# Side-chain changes in a minibinder for an archaeal HIT domain protein

## The starting interface

The starting design was an 88-residue helical minibinder directed at a HIT domain-containing protein from Methanoplanus limicola. All structures and effects on binding described here came from computational prediction, and none was measured in a laboratory.

Target sequence: MRDHAYIHDGVKIDSTTCPFCHPETKDIIFKNAFWYARWDAFPATRGHLLIIPFRHCAGYFDTTEEEQASLPEMLFACKKILDEKFSSAGYNIVINVGKAADQRVMHCHVHMIPRYTADADDLPGGIRGFVIDRHERVI

Starting binder sequence: MSEKLKKLLEYLRKNPEYADAVIDLFLEDEDVVQDEAFKEKLKEAKEKGASKEELIKMVVDALILADMTNGPINPKVIDKIIEVLSSR

Predicted complex (target, then binder):
């Protein structure tokens, strides 16, 4: 299928236009039966991974029990891959669930974002990052 | 989408002559773009003689998708693109 899947203001996304539904083999860093991992193209930090269920479901709370049970394997495998490639000091693991949490691609995806000691002042992480960044940008 | 990103996208659409400089940044800086499949797509488009307008459209569309995926895109990425635009 020749696909020009990209997003315009308010354009609907379905399984044929969804950026996560049809990974190519070369995009997949690691997978298990239910999830695949890929690099985020424009990473928050070097090594930013996306962990994505193969099945199109809108958010994390729409995942199956089997998908839920298999996510820890993906997190630990991805951590091992990142530890071998990068000198990260920590990780943020983030799932935005729903439009109110600023989810914009309605195919569940888990962010795994390596953190480095030099990042702390320039790119606040965790709950502090969400609160500070939101006030500064909205105001 | 942040106001900074909105302004950047608007500027890029109006100034397609910067396409090569922005794409060079995308191809060279792993902190900006780390997806080899996207890099290959950009290289292929340039090799096939895509116009500056076509290349800028690819850049703009990729930034919009990244902003939607990450909510939001890393501000340092935006700043590096702006720096390229300023240095000419």
């Amino acid at each position: 299928m020749r696909d020009h899947a990209y997003i315009h203001d308010g354009v609907k996304i379905d399984s044929t236009t969804c950026p996560f539904c049809h990974p190519e083999t070369k995009d997949i860093i690691f997978k298990n039966a239910f999830w695949y991992a890929r690099w985020d193209a424009f990473p928050a930090t070097r090594g930013h991974l996306l962990i994505i269920p193969f099945r199109h479901c809108a958010g994390y709370f729409d995942t199956t029990e089997e998908e839920q049970a298999s996510l820890p394997e993906m997190l630990f495998a991805c951590k091992k891959i990142l530890d071998e490639k990068f000198s990260s000091a920590g990780y943020n693991i983030v799932i935005n669930v729903g439009k109110a949490a600023d989810q914009r691609v309605m195919h569940c995806h888990v962010h795994m974002i390596p953190r480095y000691t030099a990042d702390a002042d320039d790119l606040p992480g965790g709950i502090r990052g969400f609160v500070i960044d939101r006030h500064e940008r909205v105001i | 989408m942040s106001e900074k990103l909105k302004k950047l996208l608007e500027y890029l659409r109006k100034n397609p002559e910067y396409a090569d400089a922005v794409i060079d940044l995308f191809l060279e800086d792993e902190d900006v773009v780390q997806d080899e499949a996207f890099k290959e797509k950009l290289k292929e488009a340039k090799e096939k003689g895509a116009s500056k307008e076509e290349l800028i459209k690819m850049v703009v569309d990729a930034l919009i998708l990244a902003d939607m995926t990450n909510g939001p895109i890393n501000p340092k990425v935006i700043d590096k693109i702006i720096e390229v635009l300023s240095s000419r």

The binder surrounded the target's loop residue Phe42 with nonpolar side chains, including Phe26, Val33, Phe38, Ala62, Leu63 and Ala66. Binder Gln34 hydrogen-bonded to the target backbone nearby, while helix 4 reached target Pro19, Phe20 and Arg104. Each variant was built on, and compared with, the best design so far, called the current lead. Mutations always refer to the binder.

## The Gln34 loop and the helices

Under Gln34Glu + Leu65Phe + Met68Gln, the interface was predicted to become much weaker, and no reliable pose emerged. Gln34 had bonded to the backbone of target Asp40, Gly47 and His48, while Leu65 had rested on target Pro19, and Met68 on Arg104 and Val105. Glutamate lacks glutamine's side-chain hydrogen-bond donor, a plausible cause, although the mutations could not be separated.

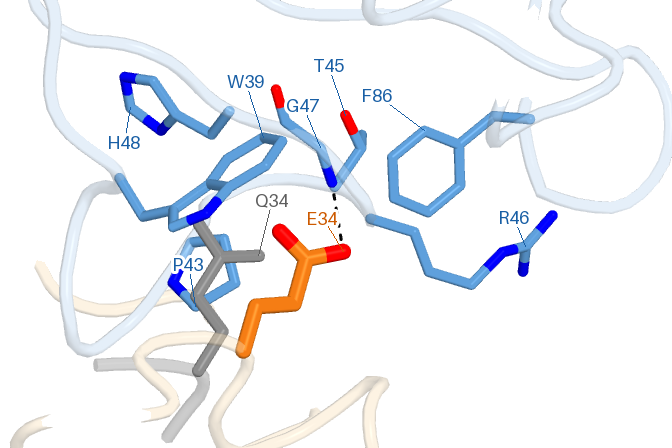
Gln34Glu near target Trp39, Pro43, Gly47 and His48, with the old side chain gray, the new one orange and target residues blue. Here and below, any dashes link polar atoms that lie close in one sampled model; a bond that most other predictions lack is treated as absent in the text.

Lys57Trp + Ile64Leu + Met68Tyr was a large predicted regression from the current lead, again without a dependable pose. Of these helix 4 residues, only Met68 had made steady target contact. A rigid ring may have fitted poorly there, or the other mutations may have disturbed the binder itself.

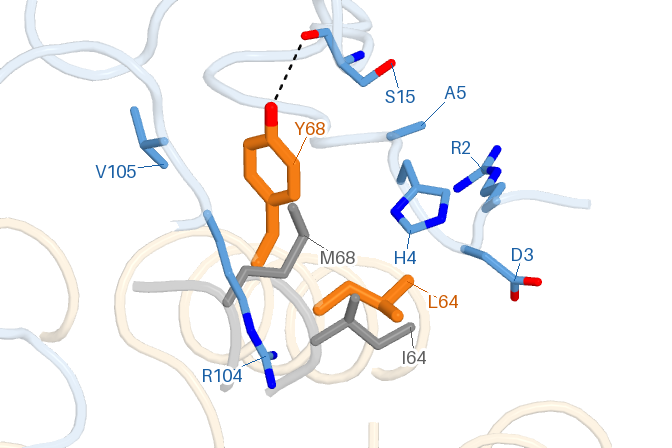
Met68Tyr and Ile64Leu, with target residues including His4, Arg104 and Val105.

There was reason to expect that Arg13Lys + Lys39Leu weakened binding. Neither position, in helices 1 and 3 respectively, touched the target steadily before or after. Binder Lys41 gained a salt bridge to target Glu24 and binder Phe38 left target Phe42, so any effect was probably indirect.

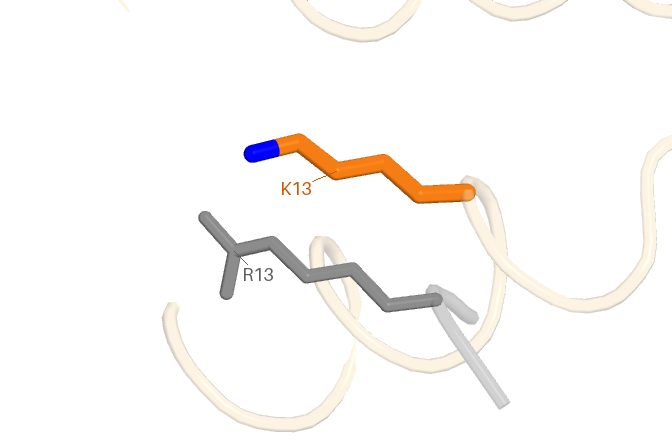
Arg13Lys, with no target residue close enough to be drawn.

## The polar rim

With Ala37Ser, the modelled interface became stronger, and this variant became the lead. In helix 3, alanine had lain against target Lys26, whereas serine only grazed Glu24, Lys26 and Asp27. A small hydroxyl plausibly suited this charged patch, though such light contacts did not establish why.

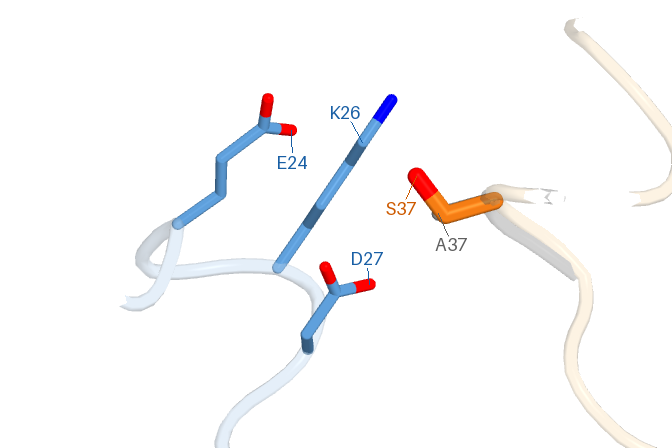
Ala37Ser beside target Glu24, Lys26 and Asp27.

Asp35Ser was a predicted step back. The loop aspartate had formed a salt bridge with target Arg38 while lying near the like-charged Asp27, and serine kept only the contact with Ala41. Binder Val32 also left target Phe42, and binder Thr69 lost its contacts with target Leu50 and His109. Relieving the repulsion apparently did not offset these losses.

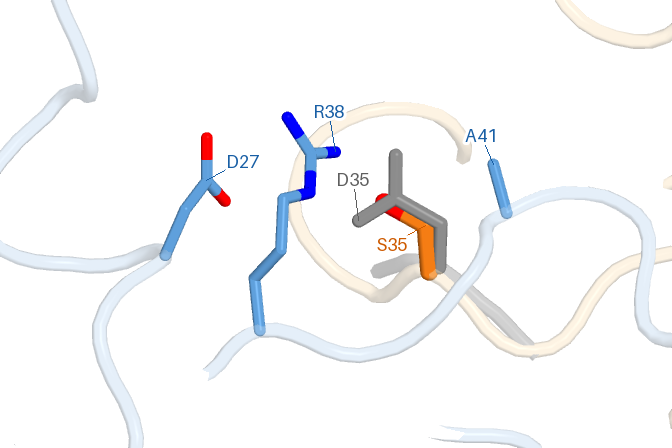
Asp35Ser with target Asp27, Arg38 and Ala41.

Asp67Tyr was expected to make binding weaker. Tyrosine in helix 4 lay against target Arg104 and hydrogen-bonded to it, but gave up the aspartate's salt bridge. Binder Val32 and Met68 also lost contact with target Phe42 and Val105, respectively. The arginine seemed better served by an opposite charge.

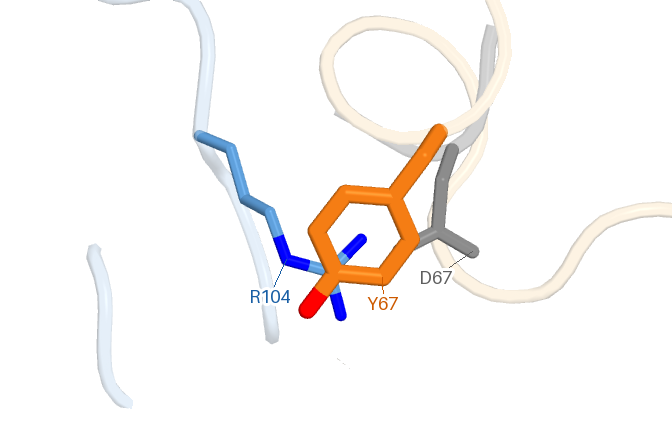
Asp67Tyr beside target Arg104.

Under Val32Leu + Asp35Ser, the interface was predicted to strengthen, and both mutations were carried forward. Valine had pressed on target Phe42, whereas leucine brushed Ala41, Phe42 and Pro43. Ser35 again lacked the bridge to target Arg38. Elsewhere, binder Lys41 paired with target Glu24 and binder Asn74 bonded to the target's Pro43 backbone, while binder Asp31 lost its bridge to target Arg46. Since Asp35Ser alone had been unfavorable, the gain probably involved Leu32, alone or in combination.

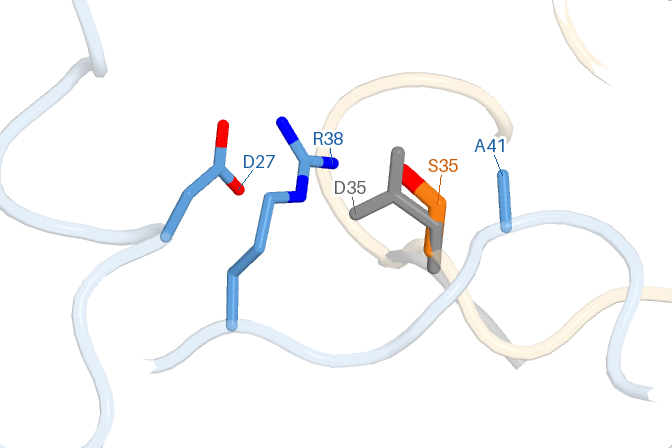
Asp35Ser, in the variant also carrying Val32Leu, with target Asp27, Arg38 and Ala41.

## Around target Phe42

Leu32Ala + Gln34Leu + Ala62Trp fell far behind the current lead in predicted binding and yielded no trustworthy pose. Ala32 shortened a side chain near the target loop, Leu34 could not reproduce the glutamine's side-chain hydrogen bonds, and Trp62 added bulk where alanine had met target Phe42. Any of these might have contributed.

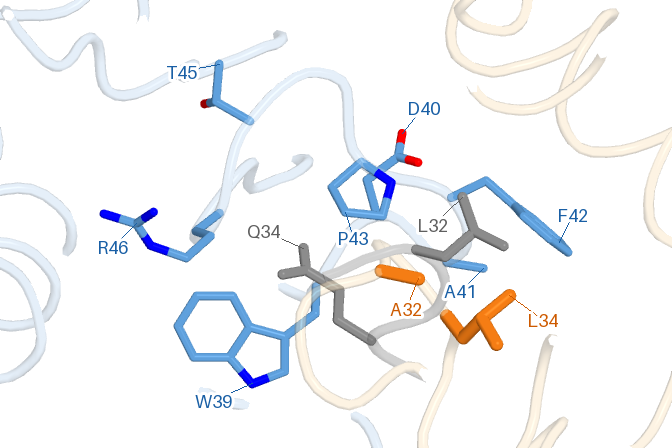
Gln34Leu and Leu32Ala, laid onto the earlier design's pose, near target Trp39, Asp40, Ala41, Phe42 and Pro43.

There was reason to expect much weaker binding from Phe38Arg + Ala66Trp, which could not be placed with confidence. Both original residues had contacted target Phe42, from helices 3 and 4. Adding a charge and a large ring probably spoiled this nonpolar pocket.

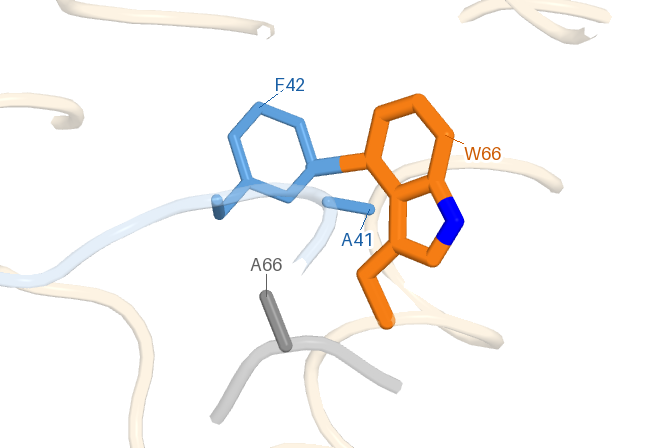
Ala66Trp beside target Ala41 and Phe42.

With Gln34Ala + Ser35Gln + Ala62Leu, the computed interface became far weaker. Ala34 kept the backbone-to-backbone bond with target Ala41 but lost the bonds to Asp40, Gly47 and His48. Gln35 gained hydrogen bonds to target Asp27 and Arg38, yet Leu62 hardly reached target Phe42 and binder Phe38 slipped off it. New bonds at the rim apparently could not compensate for disruption at the center.

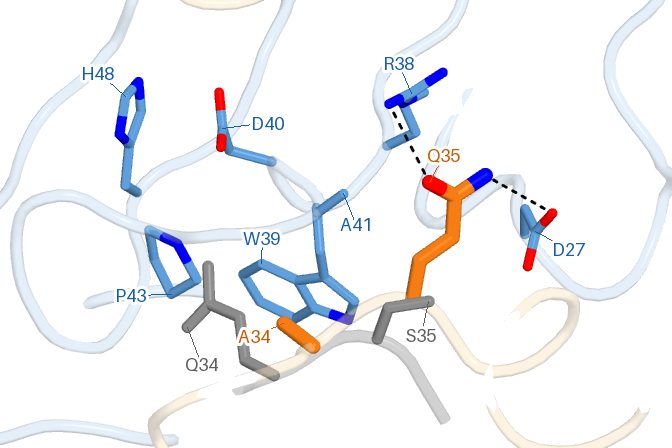
Gln34Ala and Ser35Gln, with target residues including Asp27, Arg38, Ala41 and His48.

Asp31Gly + Val77Asn was a marked predicted regression. Asp31 had leaned on target Arg46, whereas glycine merely skimmed Pro43. In helix 5, Asn77 exchanged valine's contact with target Phe42 for a hydrogen bond to the Pro43 backbone, and binder Asn74 lost its own bond there. A more flexible loop or a more polar pocket could have been responsible.

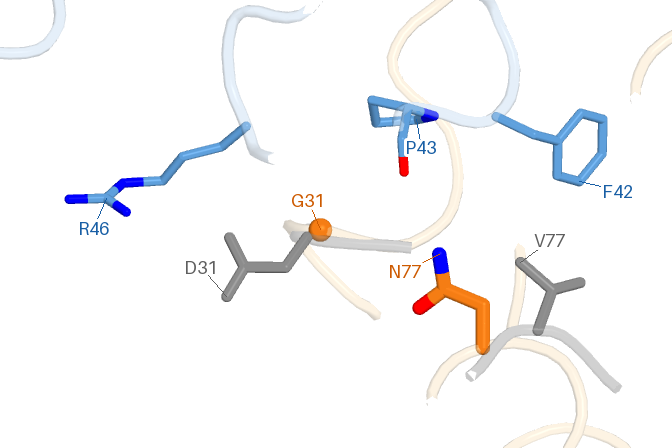
Asp31Gly and Val77Asn with target Phe42, Pro43 and Arg46.

## Helix 4 and the periphery

Met68Glu was expected to leave binding about the same, and was not retained. Methionine had contacted target His8, Arg104 and Val105. Glutamate added a hydrogen bond to His8 but lost Val105 and approached the negative Asp9, changes that may have cancelled out.

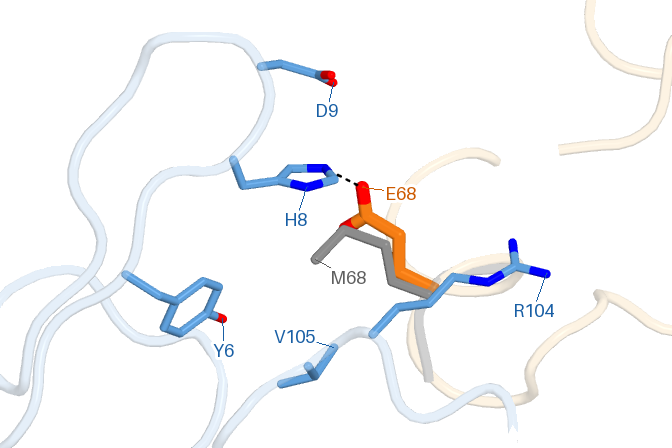
Met68Glu with target His8, Asp9, Arg104 and Val105.

Under Ser87Lys, the modelled interface became neither stronger nor weaker, and the lead stood. Neither residue at this end of helix 5 made steady target contact.

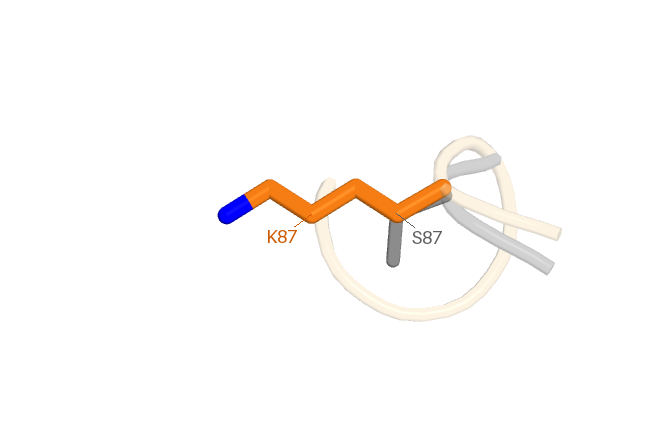
Ser87Lys, with no target residue near enough to be shown.

Asp31Glu brought no appreciable predicted change and was set aside. The longer side chain kept its charge but only lightly touched target Pro43 and Arg46, suggesting that close packing on the arginine was dispensable.

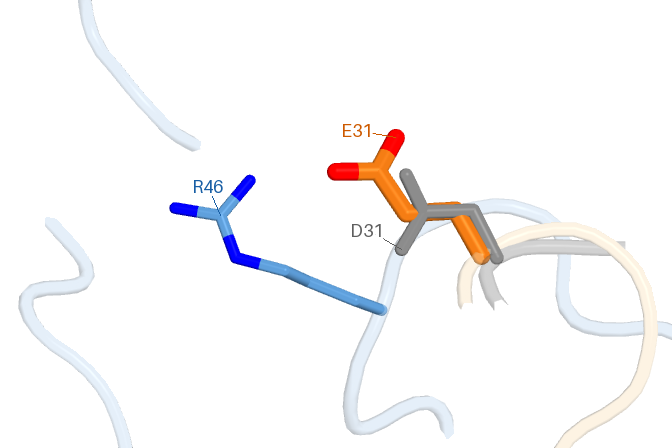
Asp31Glu beside target Arg46.

There was reason to expect that Met68Glu + Thr69Ile + Pro72Ser strengthened binding, and all three entered the lead. Glu68 bonded to target His8 as before. Ile69 kept threonine's contacts with target Phe20 and Leu50 and its backbone bond to His111, but not that to His109. In the following loop, Pro72 had grazed target Arg134, whereas Ser72 grazed Pro124. Isoleucine plausibly matched its nonpolar neighbors better, but neither it nor Ser72 was tested alone.

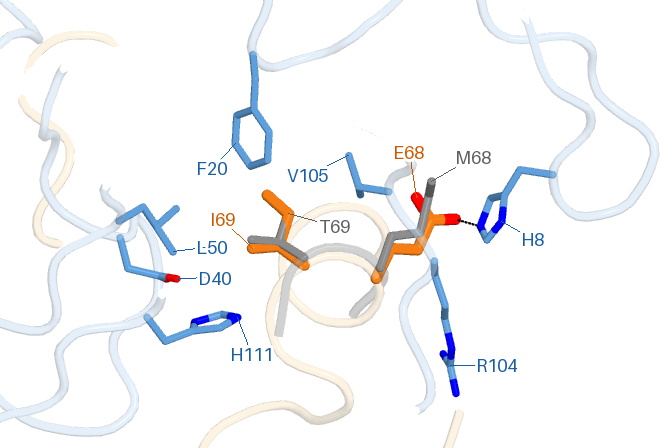
Thr69Ile and Met68Glu, with target residues including His8, Phe20, Leu50 and His111.

With Leu63Ile + Glu68Gln + Asn70His, the interface was predicted to become much weaker. Ile63 scarcely met target Phe42, and Gln68 lost target His8. His70 kept the asparagine's hydrogen bond to target Asp40 and lay against His48, but lost the bond to the Phe42 backbone. Binder Asp67 also lost its bridge to target Arg104. The loosened hold on Phe42 was one likely cause.

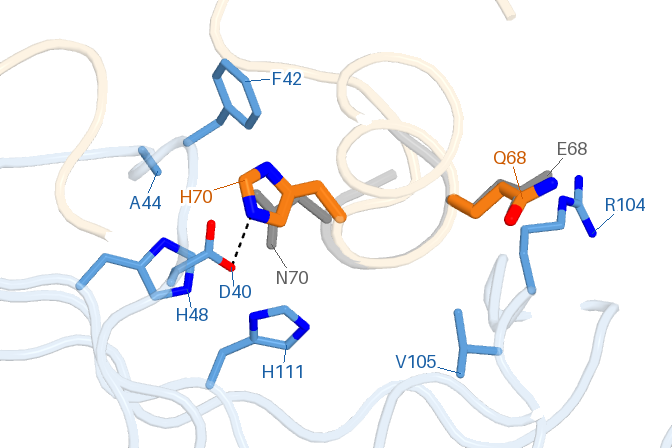
Asn70His and Glu68Gln, with target residues including Asp40, Phe42, His48 and Arg104.

Ser35Asp was predicted to match the current lead, so serine stayed. The reversion restored both the salt bridge to target Arg38 and the proximity to Asp27. Aspartate's earlier advantage thus seemed to depend on the surrounding sequence.

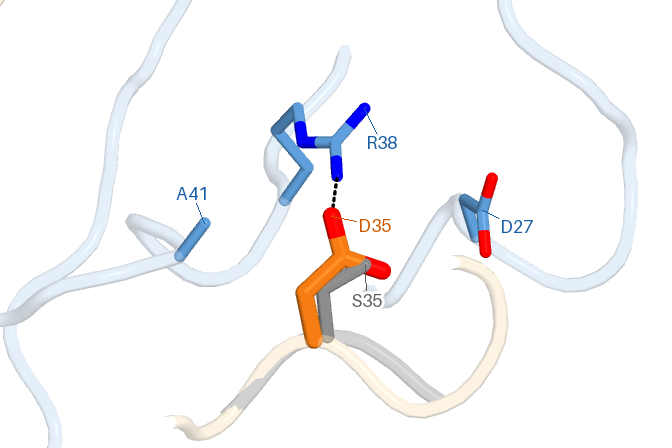
Ser35Asp with target Asp27, Arg38 and Ala41.

Ala66Gly + Glu68Gln + Ile73Thr was expected to leave binding essentially unchanged, and was not adopted. Gly66 made only slight contact with target Phe42, binder Phe38 lost contact with it, and Gln68 retained only target Arg104. Loop position 73 had no steady partner either way. The contacts did not explain this tolerance, but Gln68 now seemed unlikely to have caused the earlier large losses by itself.

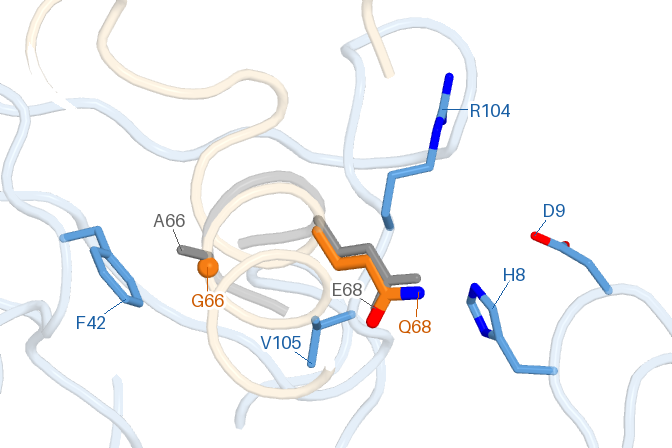
Glu68Gln and Ala66Gly with target His8, Asp9, Phe42, Arg104 and Val105.

## The resulting design and the target's preferences

The best design carried Val32Leu + Asp35Ser + Ala37Ser + Met68Glu + Thr69Ile + Pro72Ser. It was predicted to bind far better than the starting design, through a confidently modelled interface in which binder Ser37 hydrogen-bonded to target Asp27.

Final binder sequence: MSEKLKKLLEYLRKNPEYADAVIDLFLEDEDLVQSESFKEKLKEAKEKGASKEELIKMVVDALILADEINGSINPKVIDKIIEVLSSR

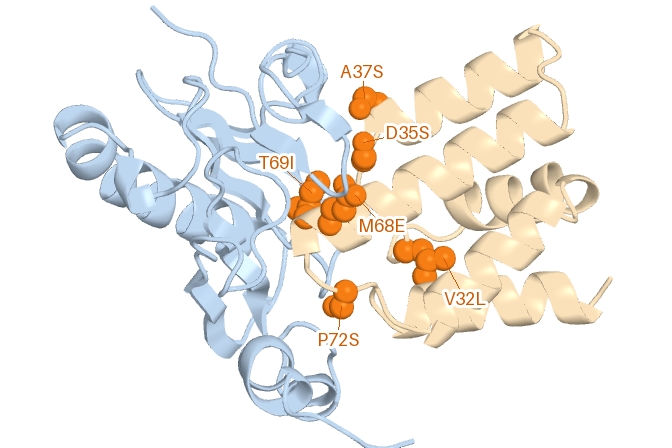
The final complex, with the target pale blue, the binder pale orange and side chains that differ from the start as orange spheres.

The predictions favored a nonpolar pocket around target Phe42, lined by binder Phe26, Val33, Phe38, Leu63 and Val77, with small residues at 62 and 66. They also favored keeping binder Gln34 and Asn70, whose amides bonded to the backbone of that target loop. Evidence for these preferences came from contacts and combined mutations.

Toward the edges, the preferred binder residues were aspartate at 67 opposite target Arg104, serine at 37 beside target Asp27 and, less certainly, leucine at 32 and isoleucine at 69 with serine at 72. Binder positions 35, 68 and 87 allowed some variation, and 31 accepted either acidic residue. The changes to avoid were those that accompanied large predicted losses, chiefly replacing Gln34 or Asn70 and introducing bulk, charge or an amide into the pocket around target Phe42.